Designing a minibinder against an MqsA family antitoxin

The target is a type II toxin-antitoxin system antitoxin of the MqsA family, from a Deltaproteobacteria bacterium.

Target sequence: MKTCPTCGKGTLTRKTQRQQFRYQGKSLRYAQPGWWCAVCREGVLETGDMEETERLLYDFRATVDGYLTRAEMRRIRKKLGLTQAQAGALFGGGHNAFSRYESGAARPPKSTDALLRLLDTHPALLHEIPHGKAA

Starting binder, 65 residues: MFDFEKALRAYREAKRYLKRNGFPSNARIAVALNPKKGTVRVFWSRDDDDDPEEIEILLPYLYLD

Here is the predicted structure of the unmutated complex.
């Protein structure tokens, strides 16, 4: 058992605690894994706990801002039969662009996001876009 | 209230601090966030050590709203 580092009186318990994140007038309720003190309500987060939530909130902010989530971009790319490199060549941004979009390291341009949404609904339109050879 | 973004910023600053000061790349970091006080405390330990040490990090941007 770990003693709470802040209050010194409670014991940290490993569990998932419900939390709320507010962004641009919207809110998301989510489960935050961590070590929690029942006395002072302190939460102690380790790297894995933080990385899980960071990914969740990135997707929430994307949704609120009108962008595809990372998983949606990956799903659409795979539905179209494109590798990340092929998608970068087709939509611009270079070989590493879609790796960065799908990891959350960069947000795609709005034009790329919009085109992906259109192709998700109408995948046959891919043939009408000038692009390089399939790899 | 529980402010994950404050905790994440403290985590990132802790990683930079440890790297600049020559700490092991496999150092474990834990971030303690007290939602009532709005305070953030950062601890590190070696992978094989059960006794984390607190890192003193100045985080003035944590008090900007």
């Amino acid at each position: 058992m770990k003693t709470c580092p802040t209050c010194g009186k409670g014991t940290l318990t490993r569990k998932t605690q419900r939390q709320q994140f507010r962004y641009q007038g919207k809110s998301l309720r989510y489960a935050q894994p961590g070590w929690w003190c029942a006395v002072c309500r302190e939460g102690v987060l380790e790297t894995g706990d933080m990385e899980e939530t960071e990914r969740l909130l990135y997707d929430f902010r994307a949704t609120v801002d009108g962008y595809l989530t990372r998983a949606e971009m990956r799903r659409i790319r795979k539905k179209l039969g494109l590798t990340q490199a092929q998608a970068g060549a087709l939509f611009g941004g270079g070989h590493n662009a879609f790796s960065r979009y799908e990891s959350g390291a960069a947000r795609p341009p709005k034009s790329t996001d919009a085109l992906l949404r259109l192709l998700d609904t109408h995948p046959a339109l891919l043939h009408e876009i000038p692009h390089g050879k399939a790899a | 209230m529980f402010d994950f973004e404050k905790a994440l910023r403290a985590y990132r600053e802790a990683k930079r601090y440890l790297k600049r000061n020559g700490f092991p790349s496999n150092a474990r970091i834990a971030v303690a966030l007290n939602p009532k006080k709005g305070t953030v405390r950062v601890f590190w330990s070696r992978d094989d050590d059960d006794d984390p040490e607190e890192i003193e990090i100045l985080l003035p941007y944590l008090y900007l709203d």

The site includes a target strand running from Glu42 to Glu46, a helical stretch from Thr47 to Arg61, neighbouring strand residues such as Phe21 and Trp36, and an N-terminal loop containing Pro5. The starting binder pairs its first strand with the target's and lays its first helix across the helical stretch.

All structures and binding changes here are computed predictions, and none has been measured. Each candidate is built from and compared with the reference, the best design so far.

1. With R28Q, A30L and P35S, the candidate is expected to be a stronger binder, and it becomes the reference. On the binder's first strand, Leu30 rests against target Val44 and Glu46, which alanine only grazed, and Gln28 just reaches Glu46. In the following loop, Ser35 replaces proline's contact with target Arg41 by hydrogen bonds to Glu42. Fuller packing and new polar bonds could both contribute.

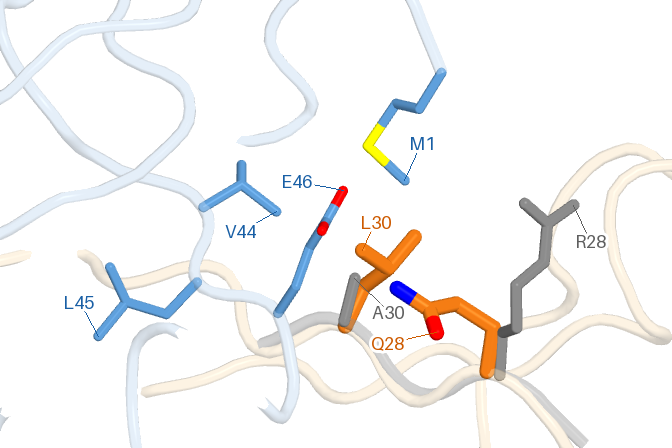
A30L and R28Q beside target Val44, Leu45 and Glu46, with old side chains gray, new ones orange and target residues blue. Throughout, dashed lines are the polar contacts of just the one model drawn; the text counts only contacts that most of the models share.

2. M1W with F43N is expected to give a much weaker binder. Phe43, on the binder's second strand, covered target Met1 and Pro5, whereas the small, polar asparagine makes no lasting contact. The binder's new Trp1 only brushes target Glu42, apparently little compensation.

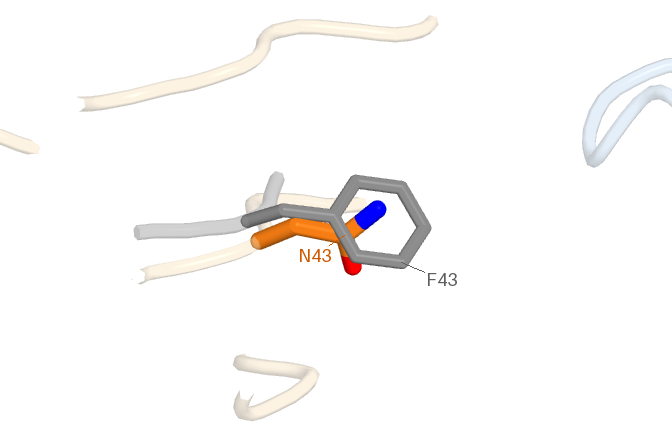
F43N, with the old binder laid onto the new pose and no target residue close enough to draw.

3. E5D and A7I leave predicted binding about the same, so the reference stays. In the binder's helix, Asp5 preserves glutamate's contact with target Phe21 and salt bridge to Arg61. Ile7 adds packing on target Leu45 and Met50, but binder Phe4 and Leu33 lose Leu45, which may cancel the gain.

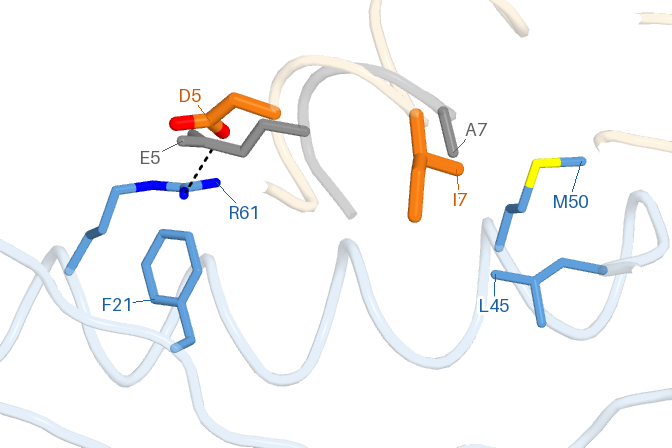
E5D and A7I with target Phe21, Leu45, Met50 and Arg61.

4. The candidate carrying E5K and A32K is expected to be a much weaker binder. It has no reliable modelled arrangement, so only the old contacts offer clues. Lysine would put a positive charge where binder Glu5 paired with target Arg61, and a long side chain where Ala32 lay beside target Pro5, Thr6, Gly43 and Val44.

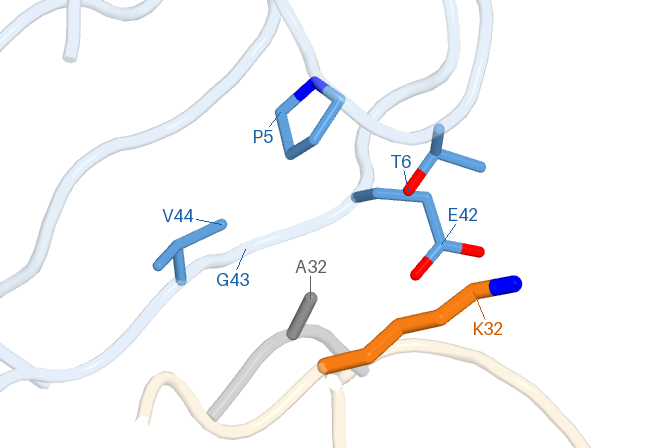
A32K with target Pro5, Thr6, Glu42, Gly43 and Val44.

5. F4V and L33I are expected to make a stronger binder, and both join the reference. Binder Phe4 pressed against target Leu45, Met50, Thr53, Glu54 and Leu57, while valine touches the area only lightly. Ile33 keeps the backbone pairing with target Gly43 and the packing on Leu45. Binder Leu8 now reaches target Met50, Tyr11 packs on Glu51, and Gln28 bonds to the Thr47 backbone. Perhaps less bulk lets the helix settle better, though neither substitution is tested alone.

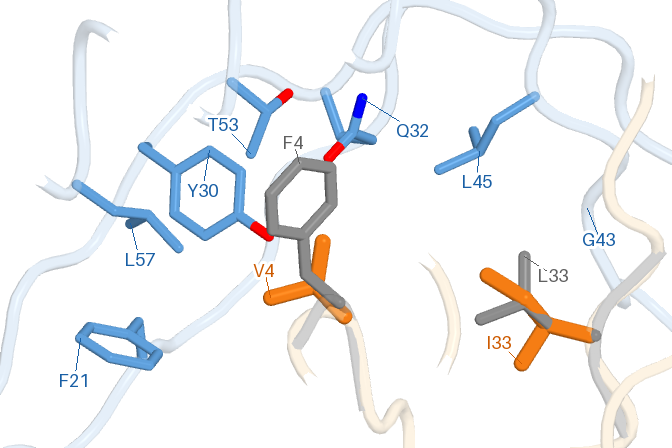
F4V and L33I among target Phe21, Tyr30, Gln32, Gly43, Leu45, Thr53 and Leu57.

6. Combining A32V and P52E is expected to yield a much weaker binder. Binder Val32 sits more firmly on target Pro5 and Val44 than alanine did, but loop residue Glu52 gives up proline's contact with target Met1. Binder Phe43 also loses the target's N-terminal loop, suggesting that either substitution could disturb this corner.

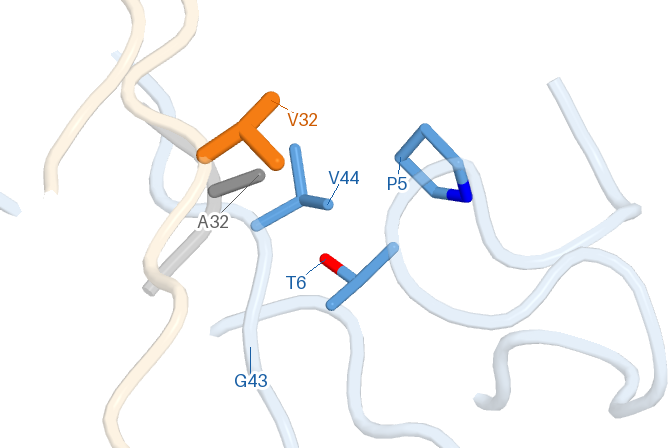
A32V with target Pro5, Thr6, Gly43 and Val44.

7. With F2L, E5Y and L8N, the design is expected to be a much weaker binder. Leu2 loses the hold that phenylalanine had on target Gln19, Gln32 and Trp36. Tyr5 hydrogen-bonds to target Arg61 in place of the salt bridge, and Asn8 bonds to Glu54 but leaves Met50. These polar bonds seem a poor exchange for nonpolar packing and a charge pair.

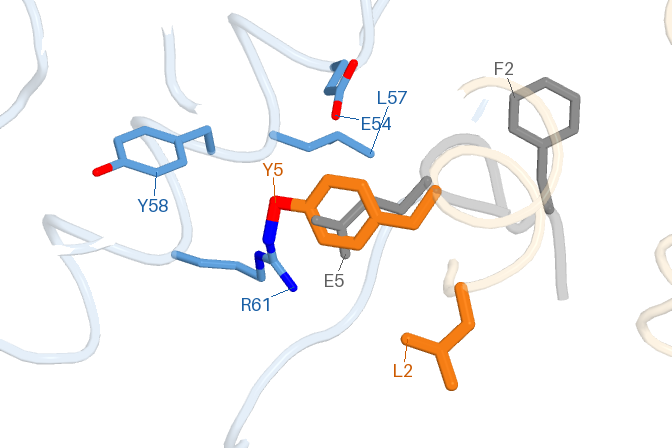
F2L and E5Y near target Glu54, Leu57, Tyr58 and Arg61, with the old binder laid onto the new pose.

8. E5Y, K15L and L30F together are expected to give a weaker binder. Tyr5 retains target Phe21 this time but again lacks the Arg61 salt bridge, a plausible cost. Leu15 drops lysine's faint contact with target Glu51, Phe30 covers the same residues as leucine, and binder Gln28 loses its bonds to target Thr47.

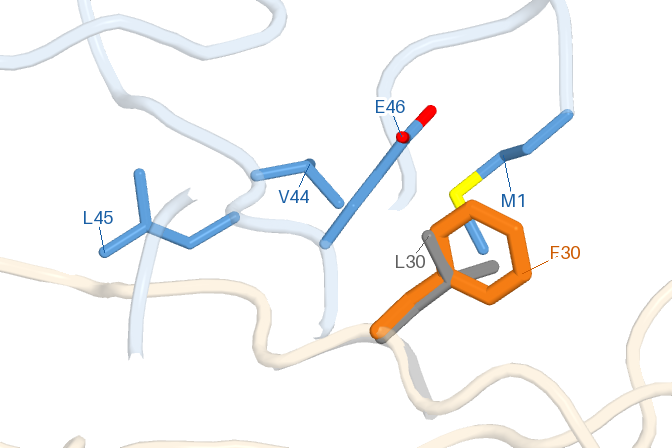
L30F with target Met1, Val44, Leu45 and Glu46.

9. The V4E, R12M and S35T candidate is expected to be a much weaker binder. Its placement on the target is uncertain. Glu4 would bring a charge into largely nonpolar surroundings, and Met12 cannot reproduce arginine's salt bridge to target Glu54. Threonine keeps the hydroxyl group of binder Ser35, making it the mildest change chemically.

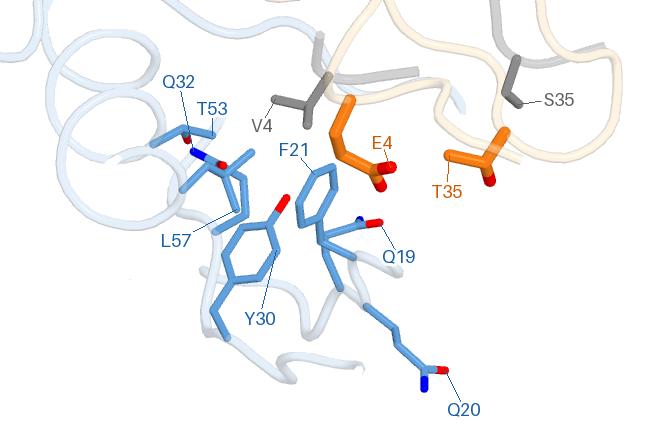
V4E and S35T, with target residues including Phe21, Tyr30, Thr53 and Leu57.

10. F2T, Y11K and Q28E are expected to produce a weaker binder. Thr2 abandons the patch around target Trp36. Lys11 gains a salt bridge to target Glu54 but loses tyrosine's contacts with Thr47 and Glu51. Glu28 still bonds to the target's Thr47 backbone, yet sits near Glu46, where like charges probably repel.

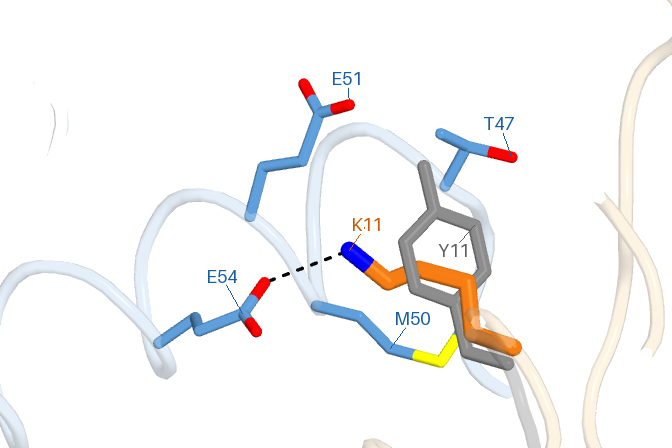
Y11K with target Thr47, Met50, Glu51 and Glu54.

11. Pairing L8F with I33T is expected to make a weaker binder. Phe8 extends leucine's footprint to target Thr53 and Leu57. Thr33 adds hydrogen bonds to target Thr6, Glu42 and Gly43 but no longer packs on Leu45. That lost nonpolar contact, or crowding by the ring, may outweigh the additions.

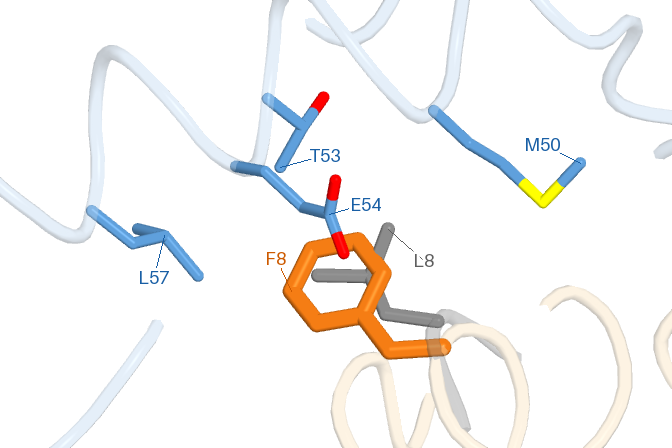
L8F with target Met50, Thr53, Glu54 and Leu57.

12. Substituting V4T, E5F and L30W is expected to give a much weaker binder. Thr4 finds a hydrogen bond to target Tyr30, and Trp30 reaches target Met1 as well as Val44 and Glu46. Phe5 lies against target Phe21 and Arg61 but cannot form the salt bridge, which may account for part of the decline.

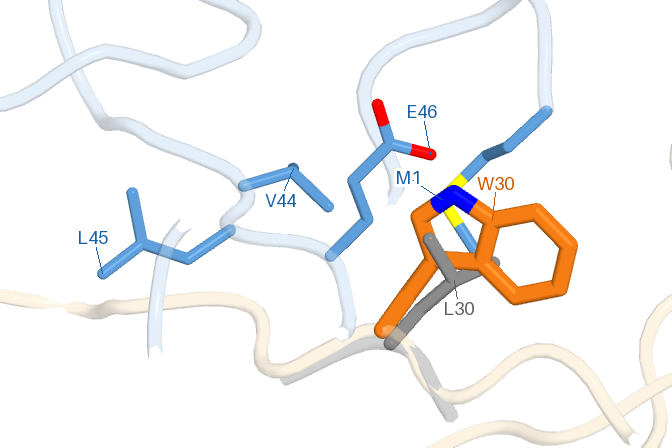
L30W with target Met1, Val44, Leu45 and Glu46.

13. With Y11D and I33L, the candidate is expected to be a much weaker binder. Asp11 keeps target Met50 but loses Thr47 and Glu51, and brings negative charge to an already acidic helix. Leu33 stays paired with target Gly43, though it loses Leu45. Since earlier references carried leucine here, the aspartate is the likelier cause.

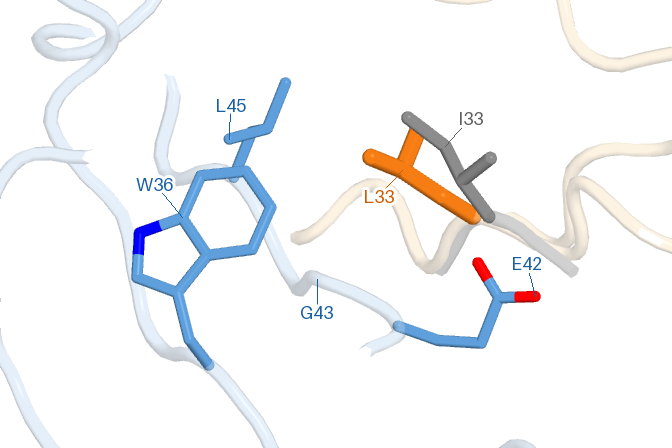
I33L with target Trp36, Glu42, Gly43 and Leu45.

14. F2Y plus I29L is expected to be a weaker binder. Tyr2 retains target Gln19 but loses Gln32 and Trp36, so even an added hydroxyl may fit poorly. On the binder's strand, Leu29 keeps its backbone pairing with target Thr47, while its other bond to Thr47 and those from Gln28 disappear.

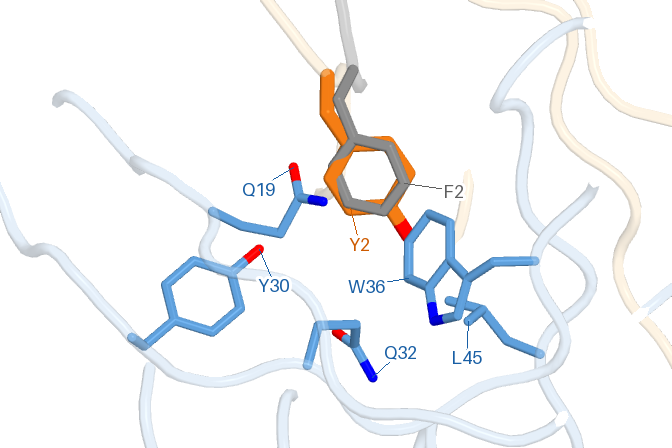
F2Y with target Gln19, Tyr30, Gln32, Trp36 and Leu45.

15. The strand substitutions I29L, V31L and A32Y are expected to yield a much weaker binder. Both leucines preserve the old contacts with target Thr47, Leu45 and Met50, and Tyr32 packs on Pro5 and Val44. Binder Phe2 loses target Trp36 and Leu30 loses Glu46, but the contacts do not readily explain so large a drop. Bulk at position 32 is a possible factor.

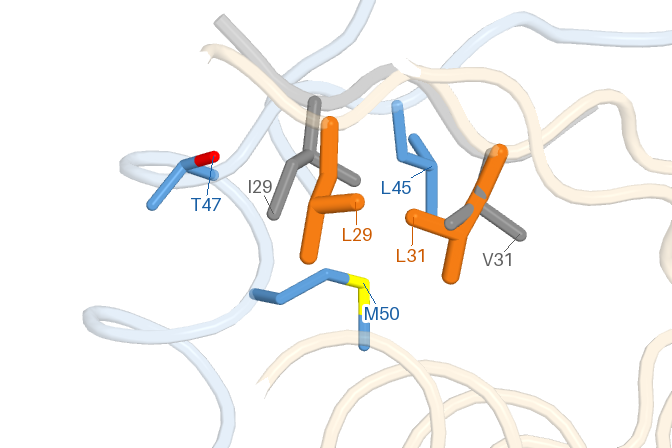
V31L and I29L with target Leu45, Thr47 and Met50.

16. R12H, R41Y and F43I are expected to make a much weaker binder. His12 exchanges the salt bridge to target Glu54 for a hydrogen bond and packing. Tyr41 touches target Pro5 without arginine's bond to its backbone, and Ile43 loses target Met1 and Pro5. Binder Ile33 also unpairs from target Gly43, suggesting a broadly loosened interface.

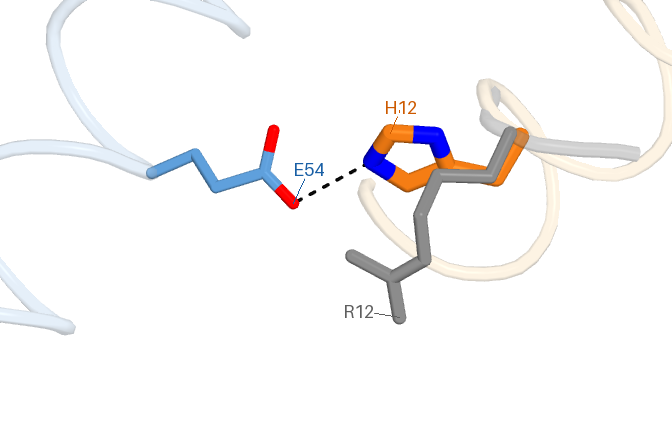
R12H with target Glu54.

17. The candidate with E5I and R41Q is expected to be a weaker binder. Ile5 still meets target Phe21 but forfeits the Arg61 salt bridge. Gln41, shorter than arginine, only skims target Pro5 and Thr6 and loses the backbone hydrogen bond. Either missing polar link could matter.

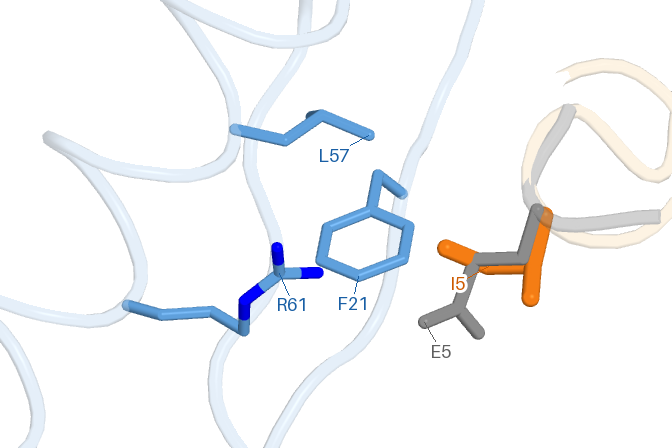
E5I with target Phe21, Leu57 and Arg61.

18. S35H with F43R is expected to give a much weaker binder. His35 keeps a hydrogen bond to target Glu42 but loses the one made through its backbone. Arg43 only grazes target Met1 and leaves Pro5, consistent with that surface preferring a flat, nonpolar partner.

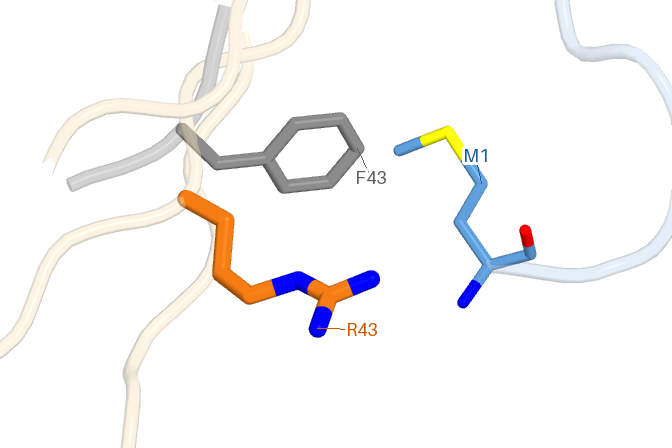
F43R near target Met1, with the old binder laid onto the new pose.

The best design is candidate 5, carrying F4V, R28Q, A30L, L33I and P35S. It is expected to be a much stronger binder than the start, and its interface is modelled with confidence.

Final sequence: MFDVEKALRAYREAKRYLKRNGFPSNAQILVAINSKKGTVRVFWSRDDDDDPEEIEILLPYLYLD

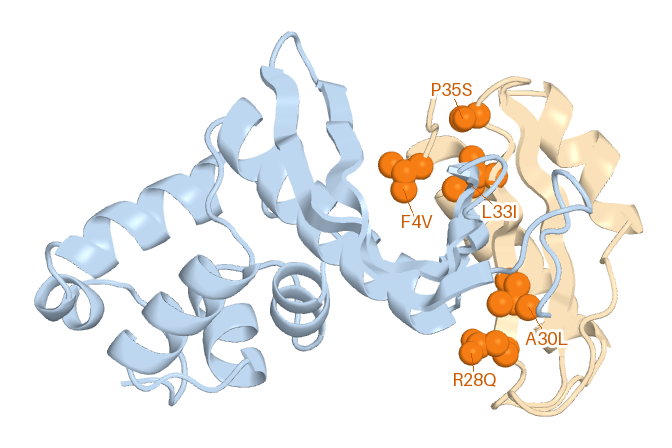
The final complex, with the target pale blue, the binder pale orange and side chains that differ from the start as orange spheres.

Because substitutions always came in groups, the preferences at individual positions are inferences. The predictions favor a binder strand paired through positions 29, 31 and 33 with target Thr47, Leu45 and Gly43. Along it, they favor neutral Gln28, Leu30 over target Val44, a small Ala32 and a nonpolar Ile33, followed by Ser35 bonding to target Glu42.

On the binder's helix, they favor a modest nonpolar residue at 4, an acid at 5 facing target Arg61, Leu8 and Tyr11 over target Met50, and Arg12 opposite target Glu54. At the edges, they favor Phe2 against target Trp36, and Arg41, Phe43 and Pro52 against the target's N-terminal loop.

The predictions argue against replacing either phenylalanine, enlarging position 32, removing the salt bridges, or putting acids at 11 or 28 near the target's glutamates. Extra contact from a bulkier side chain is not in itself a sign of better predicted binding.